Fitting a nanobody to a HigA family antidote protein

A surface that mixes oily and charged side chains poses a double problem: a binder has to shield the oily groups from water without stranding the charges. This site on the HigA family addiction module antidote protein of Synechococcus lacustris presented such a mixture, with phenylalanine, leucine and methionine alongside glutamate and arginine. All structures and effects on binding described here were computed predictions, not measurements.

Target sequence: MLLDAAGCLNDRSTTVITSRPPISPGEVLKEEFLDPLGINTYRLCKDTGLRATQVGEIIRGKRAITDETDALLCRYLGLSRGFWRRMQVGYDSRRKDRDLQRLEARVIPFKELLQQECQASERAGC

Starting nanobody: QVQLVESGGGLVQAGGSLRLSCAASGSVYDIASMGWYRQAPGKQRELVAAIIGESTEKYADSVKGRFTISRDNAKNTVYLQMNSLKPGDTAVYYCNLKMLPNYYYAEYWGQGTQVTVSS

In the starting model, nanobody residues A32, I52, L100 and Y105 covered the target's hydrophobic V28, F33, L37, F83 and M87, while D30 and K98 formed salt bridges to the target's R86 and E32. Numbering runs sequentially along each chain, not by an antibody scheme. Each mutant was built from, and compared with, the best design so far, called the reference.

1. The L100W, A106L mutant was predicted to perform far worse than the reference. In CDR3, L100 had rested against the target's F83, R86 and M87. Tryptophan kept M87 but otherwise turned to the target's I23 and V28, and the pose shifted, with nanobody Y105 losing V28 and F83. L106 only grazed the target. Crowding by the large indole ring was a plausible cause.

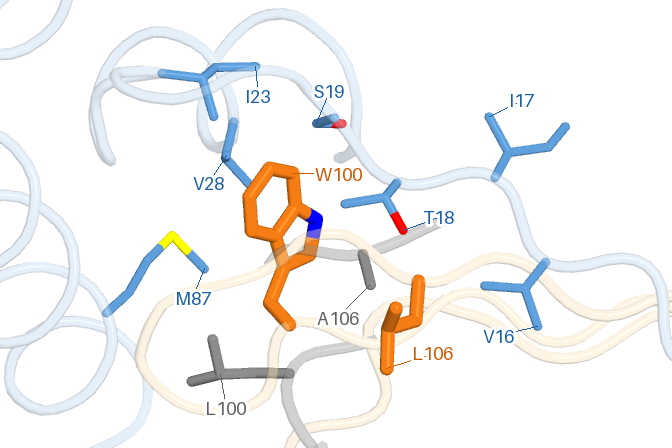
L100W and A106L near target I17, T18, I23, V28 and M87, with old side chains gray, new ones orange and target residues blue. Throughout, dashed lines are the polar contacts of just the one model drawn; the text follows the consensus of the predictions, so the two can differ.

2. Mutant L100T, Y103E was flagged for lower predicted affinity. T100 retained only the target's M87, and E103 gave up the tyrosine's packing against the target's R86 and V89. Both replacements were smaller and more polar, so CDR3 probably buried less nonpolar surface.

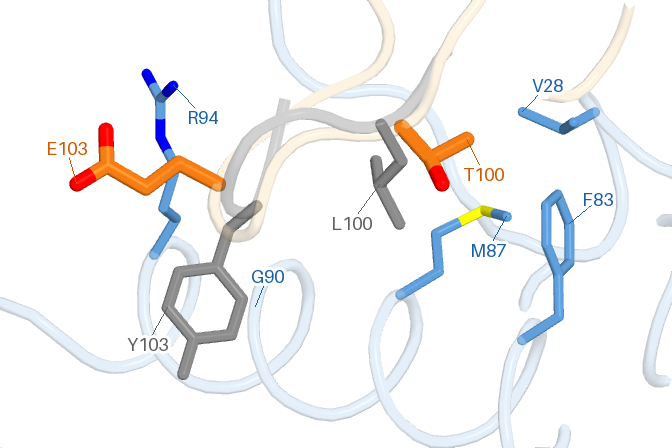
L100T and Y103E near target F83, M87 and G90, with the old binder laid onto the new pose.

3. Following D30M and Y104E, the nanobody was expected to bind more tightly, and this mutant became the reference. In CDR1, methionine traded the salt bridge for packing across the target's S80, F83 and R86. In CDR3, E104 lost the target's G90 but stayed against R94, whose charge it complemented. The pose shifted, and either broader packing or the charge match could have supplied the gain.

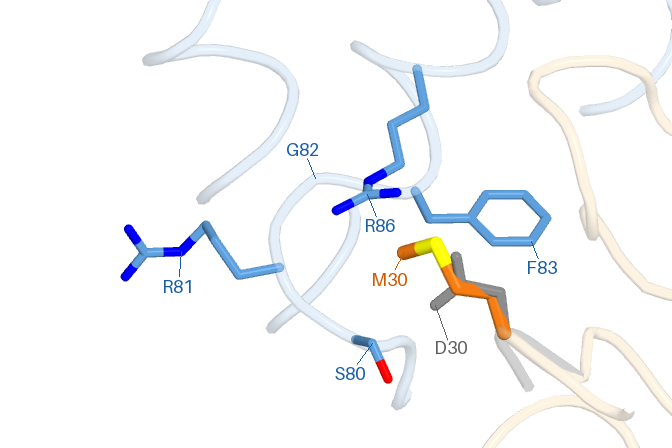
D30M near target S80, F83 and R86, with the old binder laid onto the new pose.

4. Against the target, the K58N, Y105I mutant did worse than the reference in the model. K58 in CDR2 had packed against the target's P36 and hydrogen-bonded to its backbone, which the shorter asparagine hardly reached. I105 left the target's V28, F83 and M87, kept E32 and made a backbone hydrogen bond with R20. The contacts gained in the shifted pose apparently did not repay the losses.

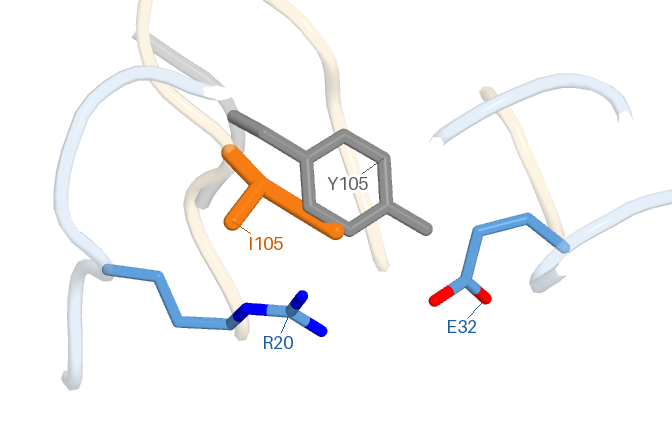
Y105I near target R20 and E32, with the old binder laid onto the new pose.

5. For mutant A32W, E54Y, predicted affinity went sharply down. In CDR1, A32 had touched the target's F83, and tryptophan added V28, E32 and F33. In CDR2, Y54 kept the backbone hydrogen bond with the target's G78 and added hydrogen bonding to S80. However, the nanobody moved, and its L100, Y103 and Y105 each lost packing. The larger rings may have won their contacts at the expense of CDR3.

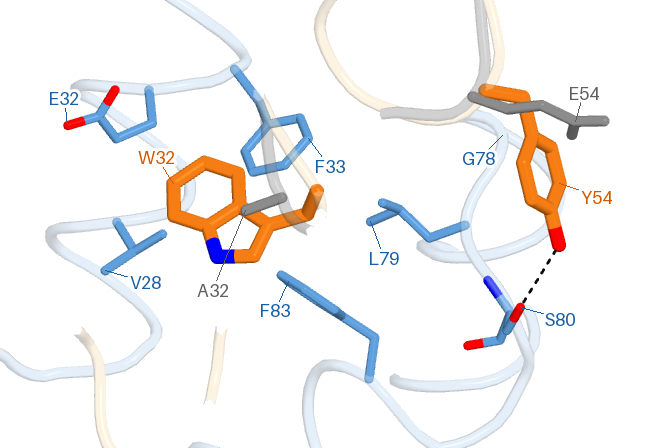
A32W and E54Y near target F33, G78, S80 and F83, with the old binder laid onto the new pose.

6. With Y29W and M30T, binding was predicted to be much weaker. Y29 in CDR1 had both packed against and hydrogen-bonded to the target's R86, whereas tryptophan found no lasting contact. T30 made its own hydrogen bond to R86, but its packing shrank to the target's F83. That bond seemed a poor substitute for what tyrosine and methionine had provided together.

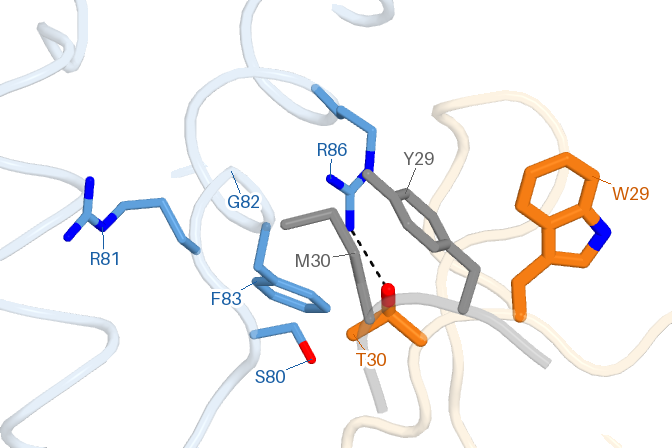
Y29W and M30T near target S80, G82, F83 and R86.

7. The Y29F, L100W mutant fared far worse than the reference in the prediction. Phenylalanine, lacking only the tyrosine hydroxyl, lost hold of the target's R86. W100 again abandoned the target's F83 and R86, lying against V28 and M87 in a shifted pose. Both losses echoed earlier mutants, although their shares of the damage could not be separated.

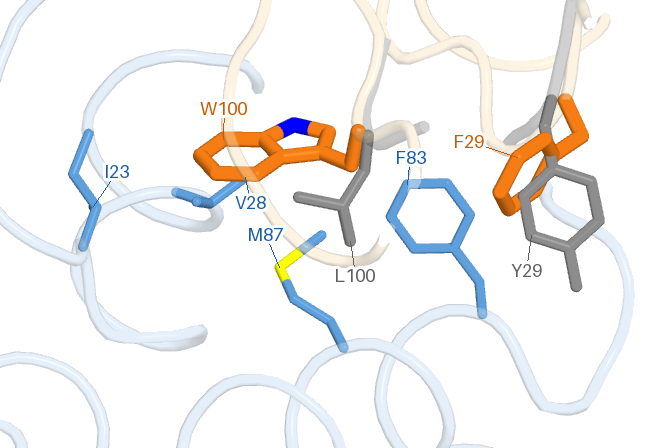
Y29F and L100W with target V28, F83 and M87, the old binder laid onto the new pose.

8. Mutant I52V, G53K was flagged for a large fall in predicted affinity. In CDR2, I52 had packed against the target's F33 and L37, while G53 had skimmed F33 and the stretch from L77 to L79. The mutant could not be placed reliably, leaving its contacts unknown. Lysine may have lacked room where glycine had fitted.

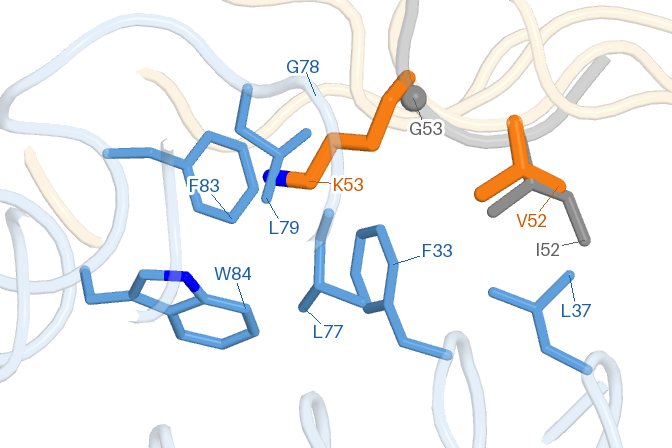
I52V and G53K near target F33, L37, G78 and L79, with the mutant laid onto the earlier design's pose.

9. Following Y29W and K98L, the nanobody was expected to bind far less tightly. W29 only brushed the target's R86, and leucine in CDR3 could not replace the lysine's salt bridge to the target's E32. As the pose shifted, nanobody E104 also slipped off the target's R94. Depriving these charged target residues of polar partners probably contributed.

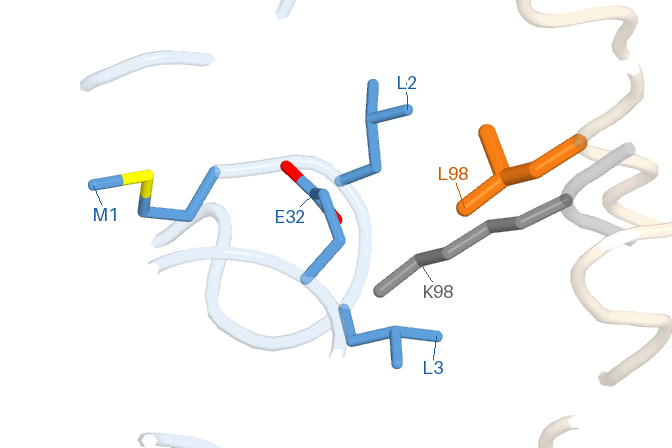
K98L with target M1, L2, L3 and E32.

10. The I52W, G53Y mutant was computed to perform far worse than the reference. No trustworthy pose emerged to show what became of the packing against the target's F33 and L37. Aromatic rings might have overfilled this part of the interface, and, as with lysine, any backbone freedom supplied by G53 would have been lost.

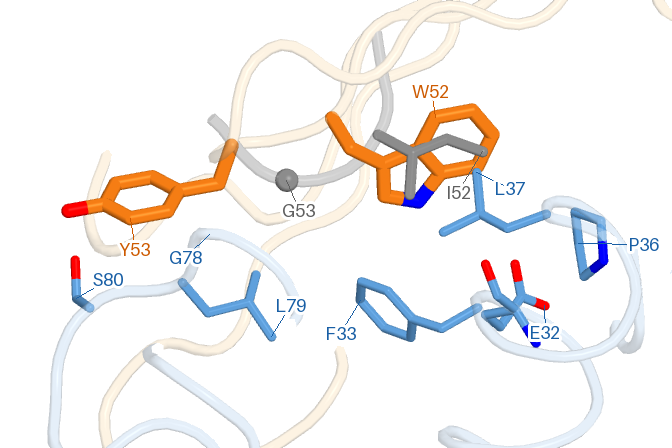
I52W and G53Y near target F33, P36, L37 and G78, with the mutant laid onto the earlier design's pose.

11. For mutant M30L, I52L, modelled affinity went down. L52 still met the target's F33 and L37, but L30 kept only R86, losing the target's S80 and F83 as the pose shifted. Branched leucine perhaps followed this surface less well than flexible methionine, though the altered shape at position 52 could also have mattered.

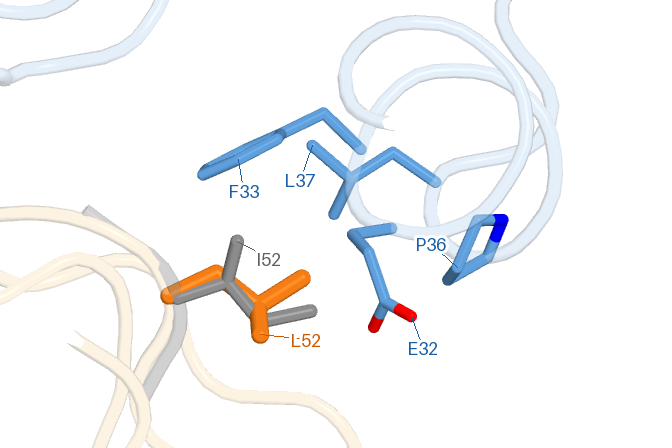
I52L near target F33, P36 and L37, with the old binder laid onto the new pose.

12. After A32S and Y103F, the nanobody was predicted to bind less tightly. S32 still touched the target's F83, and F103 still lay against the target's R86 and V89. The pose moved, but the contacts did not explain the decline.

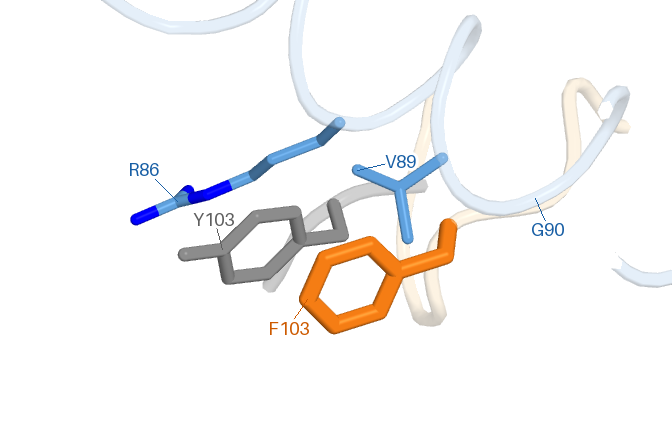
Y103F near target R86, V89 and G90.

13. Against the target, the K58Y, Y105H mutant was predicted to do far worse than the reference. K58 had held the target's P36, and Y105 had covered its V28, E32, F83 and M87. Either set of contacts might have been disrupted, but the new pose was too uncertain to tell.

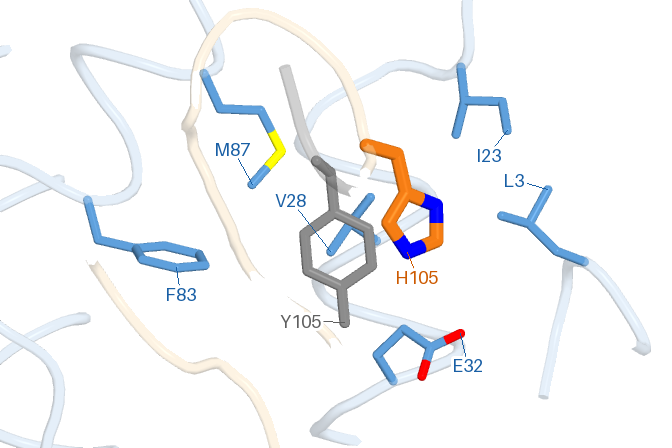
Y105H near target V28, E32, F83 and M87, with the mutant laid onto the earlier design's pose.

14. Mutant E54D, Y105L was flagged for higher predicted affinity and became the reference. D54 preserved the hydrogen bond with the target's G78, which ran between backbones and needed no long side chain. L105 kept only the target's E32, while nanobody Y103 gained the target's G90. These contacts did not clearly explain the gain. They did show that the ring at 105 was dispensable here, casting suspicion on the K58 mutations in mutants 4 and 13.

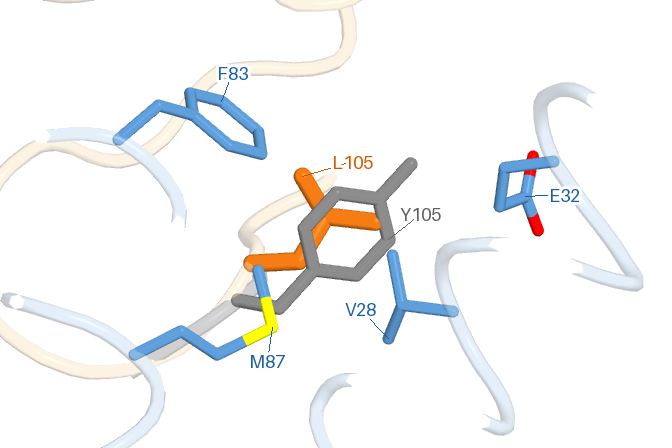
Y105L near target V28, E32, F83 and M87.

15. Following E57L and Y103G, binding was expected to be much weaker. Position 57 in CDR2 made no stable contact before or after. Glycine surrendered the ring's packing against the target's R86, V89 and G90 and formed a backbone hydrogen bond with its I23 instead. The pose shifted and nanobody Y29 and M30 lost packing too, suggesting that Y103 had helped seat the whole binder.

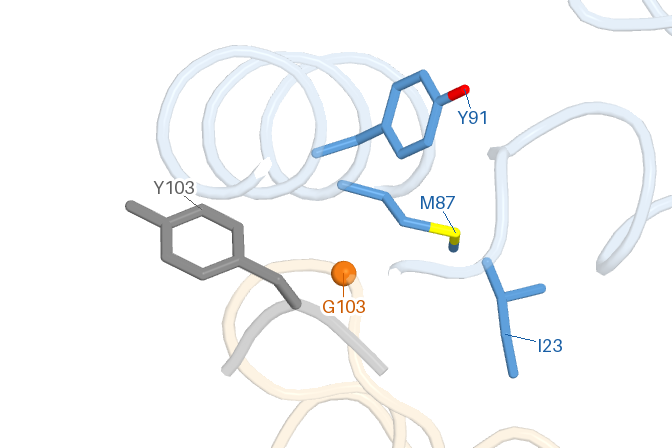
Y103G near target I23, M87 and Y91, with the old binder laid onto the new pose.

16. The M30D, E57L mutant performed on par with the reference in the model and was not carried forward. Aspartate gave up the target's S80 and G82, kept F83 and restored the salt bridge to R86, while L57 again found no lasting partner. Charge pairing and broader packing thus seemed roughly interchangeable at position 30, hinting that Y104E had mattered in mutant 3.

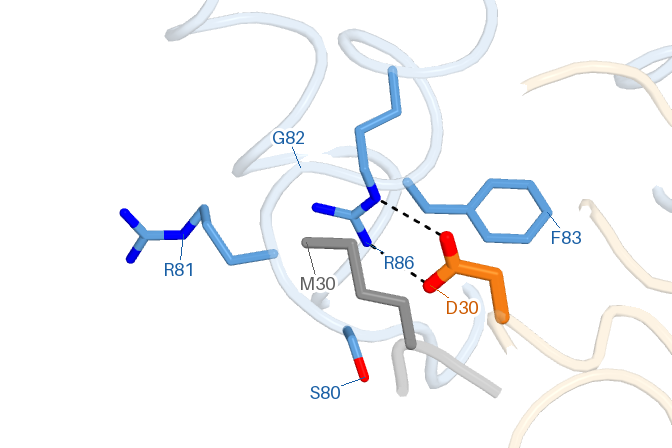
M30D near target S80, G82, F83 and R86.

17. For mutant T56G, P101D, predicted affinity went up, making it the reference. In CDR2, glycine nearly lost the threonine's contact with the target's L37. In CDR3, D101 lost the backbone hydrogen bond to the target's R86 and found no steady replacement. The pose shifted, bringing nanobody I52 onto the target's P36, although K58 lost its hydrogen bond there. The mutated residues' contacts did not explain the gain, which may have come from how the loops settled.

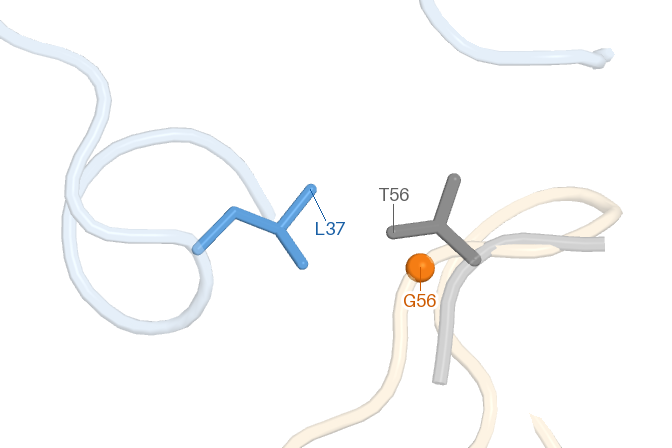
T56G beside target L37.

Mutant 17 was the best design overall, with predicted binding far better than the start. It carried D30M, E54D, T56G, P101D, Y104E and Y105L.

Final nanobody: QVQLVESGGGLVQAGGSLRLSCAASGSVYMIASMGWYRQAPGKQRELVAAIIGDSGEKYADSVKGRFTISRDNAKNTVYLQMNSLKPGDTAVYYCNLKMLDNYELAEYWGQGTQVTVSS

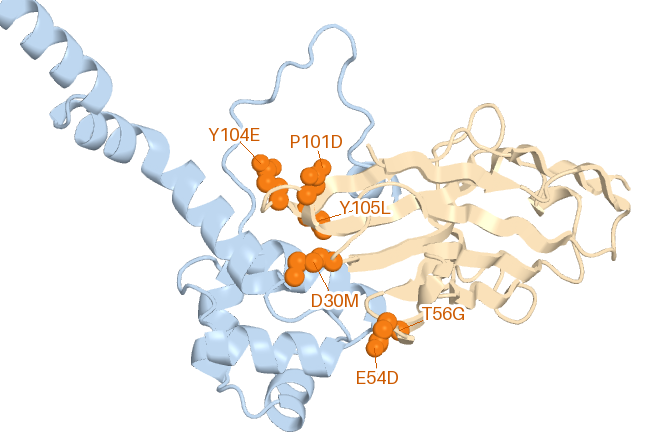
The final complex, with the target pale blue, the nanobody pale orange and side chains that differ from the start as orange spheres.

Because mutations came in pairs, the preferences of single positions remained inferences. Over the target's hydrophobic patch, the predictions favored small to medium nonpolar side chains: nanobody A32 against F33 and F83, I52 against F33, P36 and L37, L100 against F83 and M87, and L105 against V28. They also favored nanobody Y103 across the target's R86 and V89, with either methionine or aspartate at position 30.

Around that patch, they favored complementary charges, with nanobody K98 and E104 forming salt bridges to the target's E32 and R94. In CDR2, they favored retaining G53, the backbone bond from position 54 to the target's G78, and K58 beside the target's P36. Nanobody Y29 also seemed worth keeping, since every mutant that replaced it fared far worse, although it was not among the final model's steady contacts.

The predictions argued against large rings at nanobody positions 32, 52 and 100, bulk at 53, and stripping away the ring at 103 or the charge at 98. Overall, they favored side chains that fitted the available space over ones that simply touched more of the target.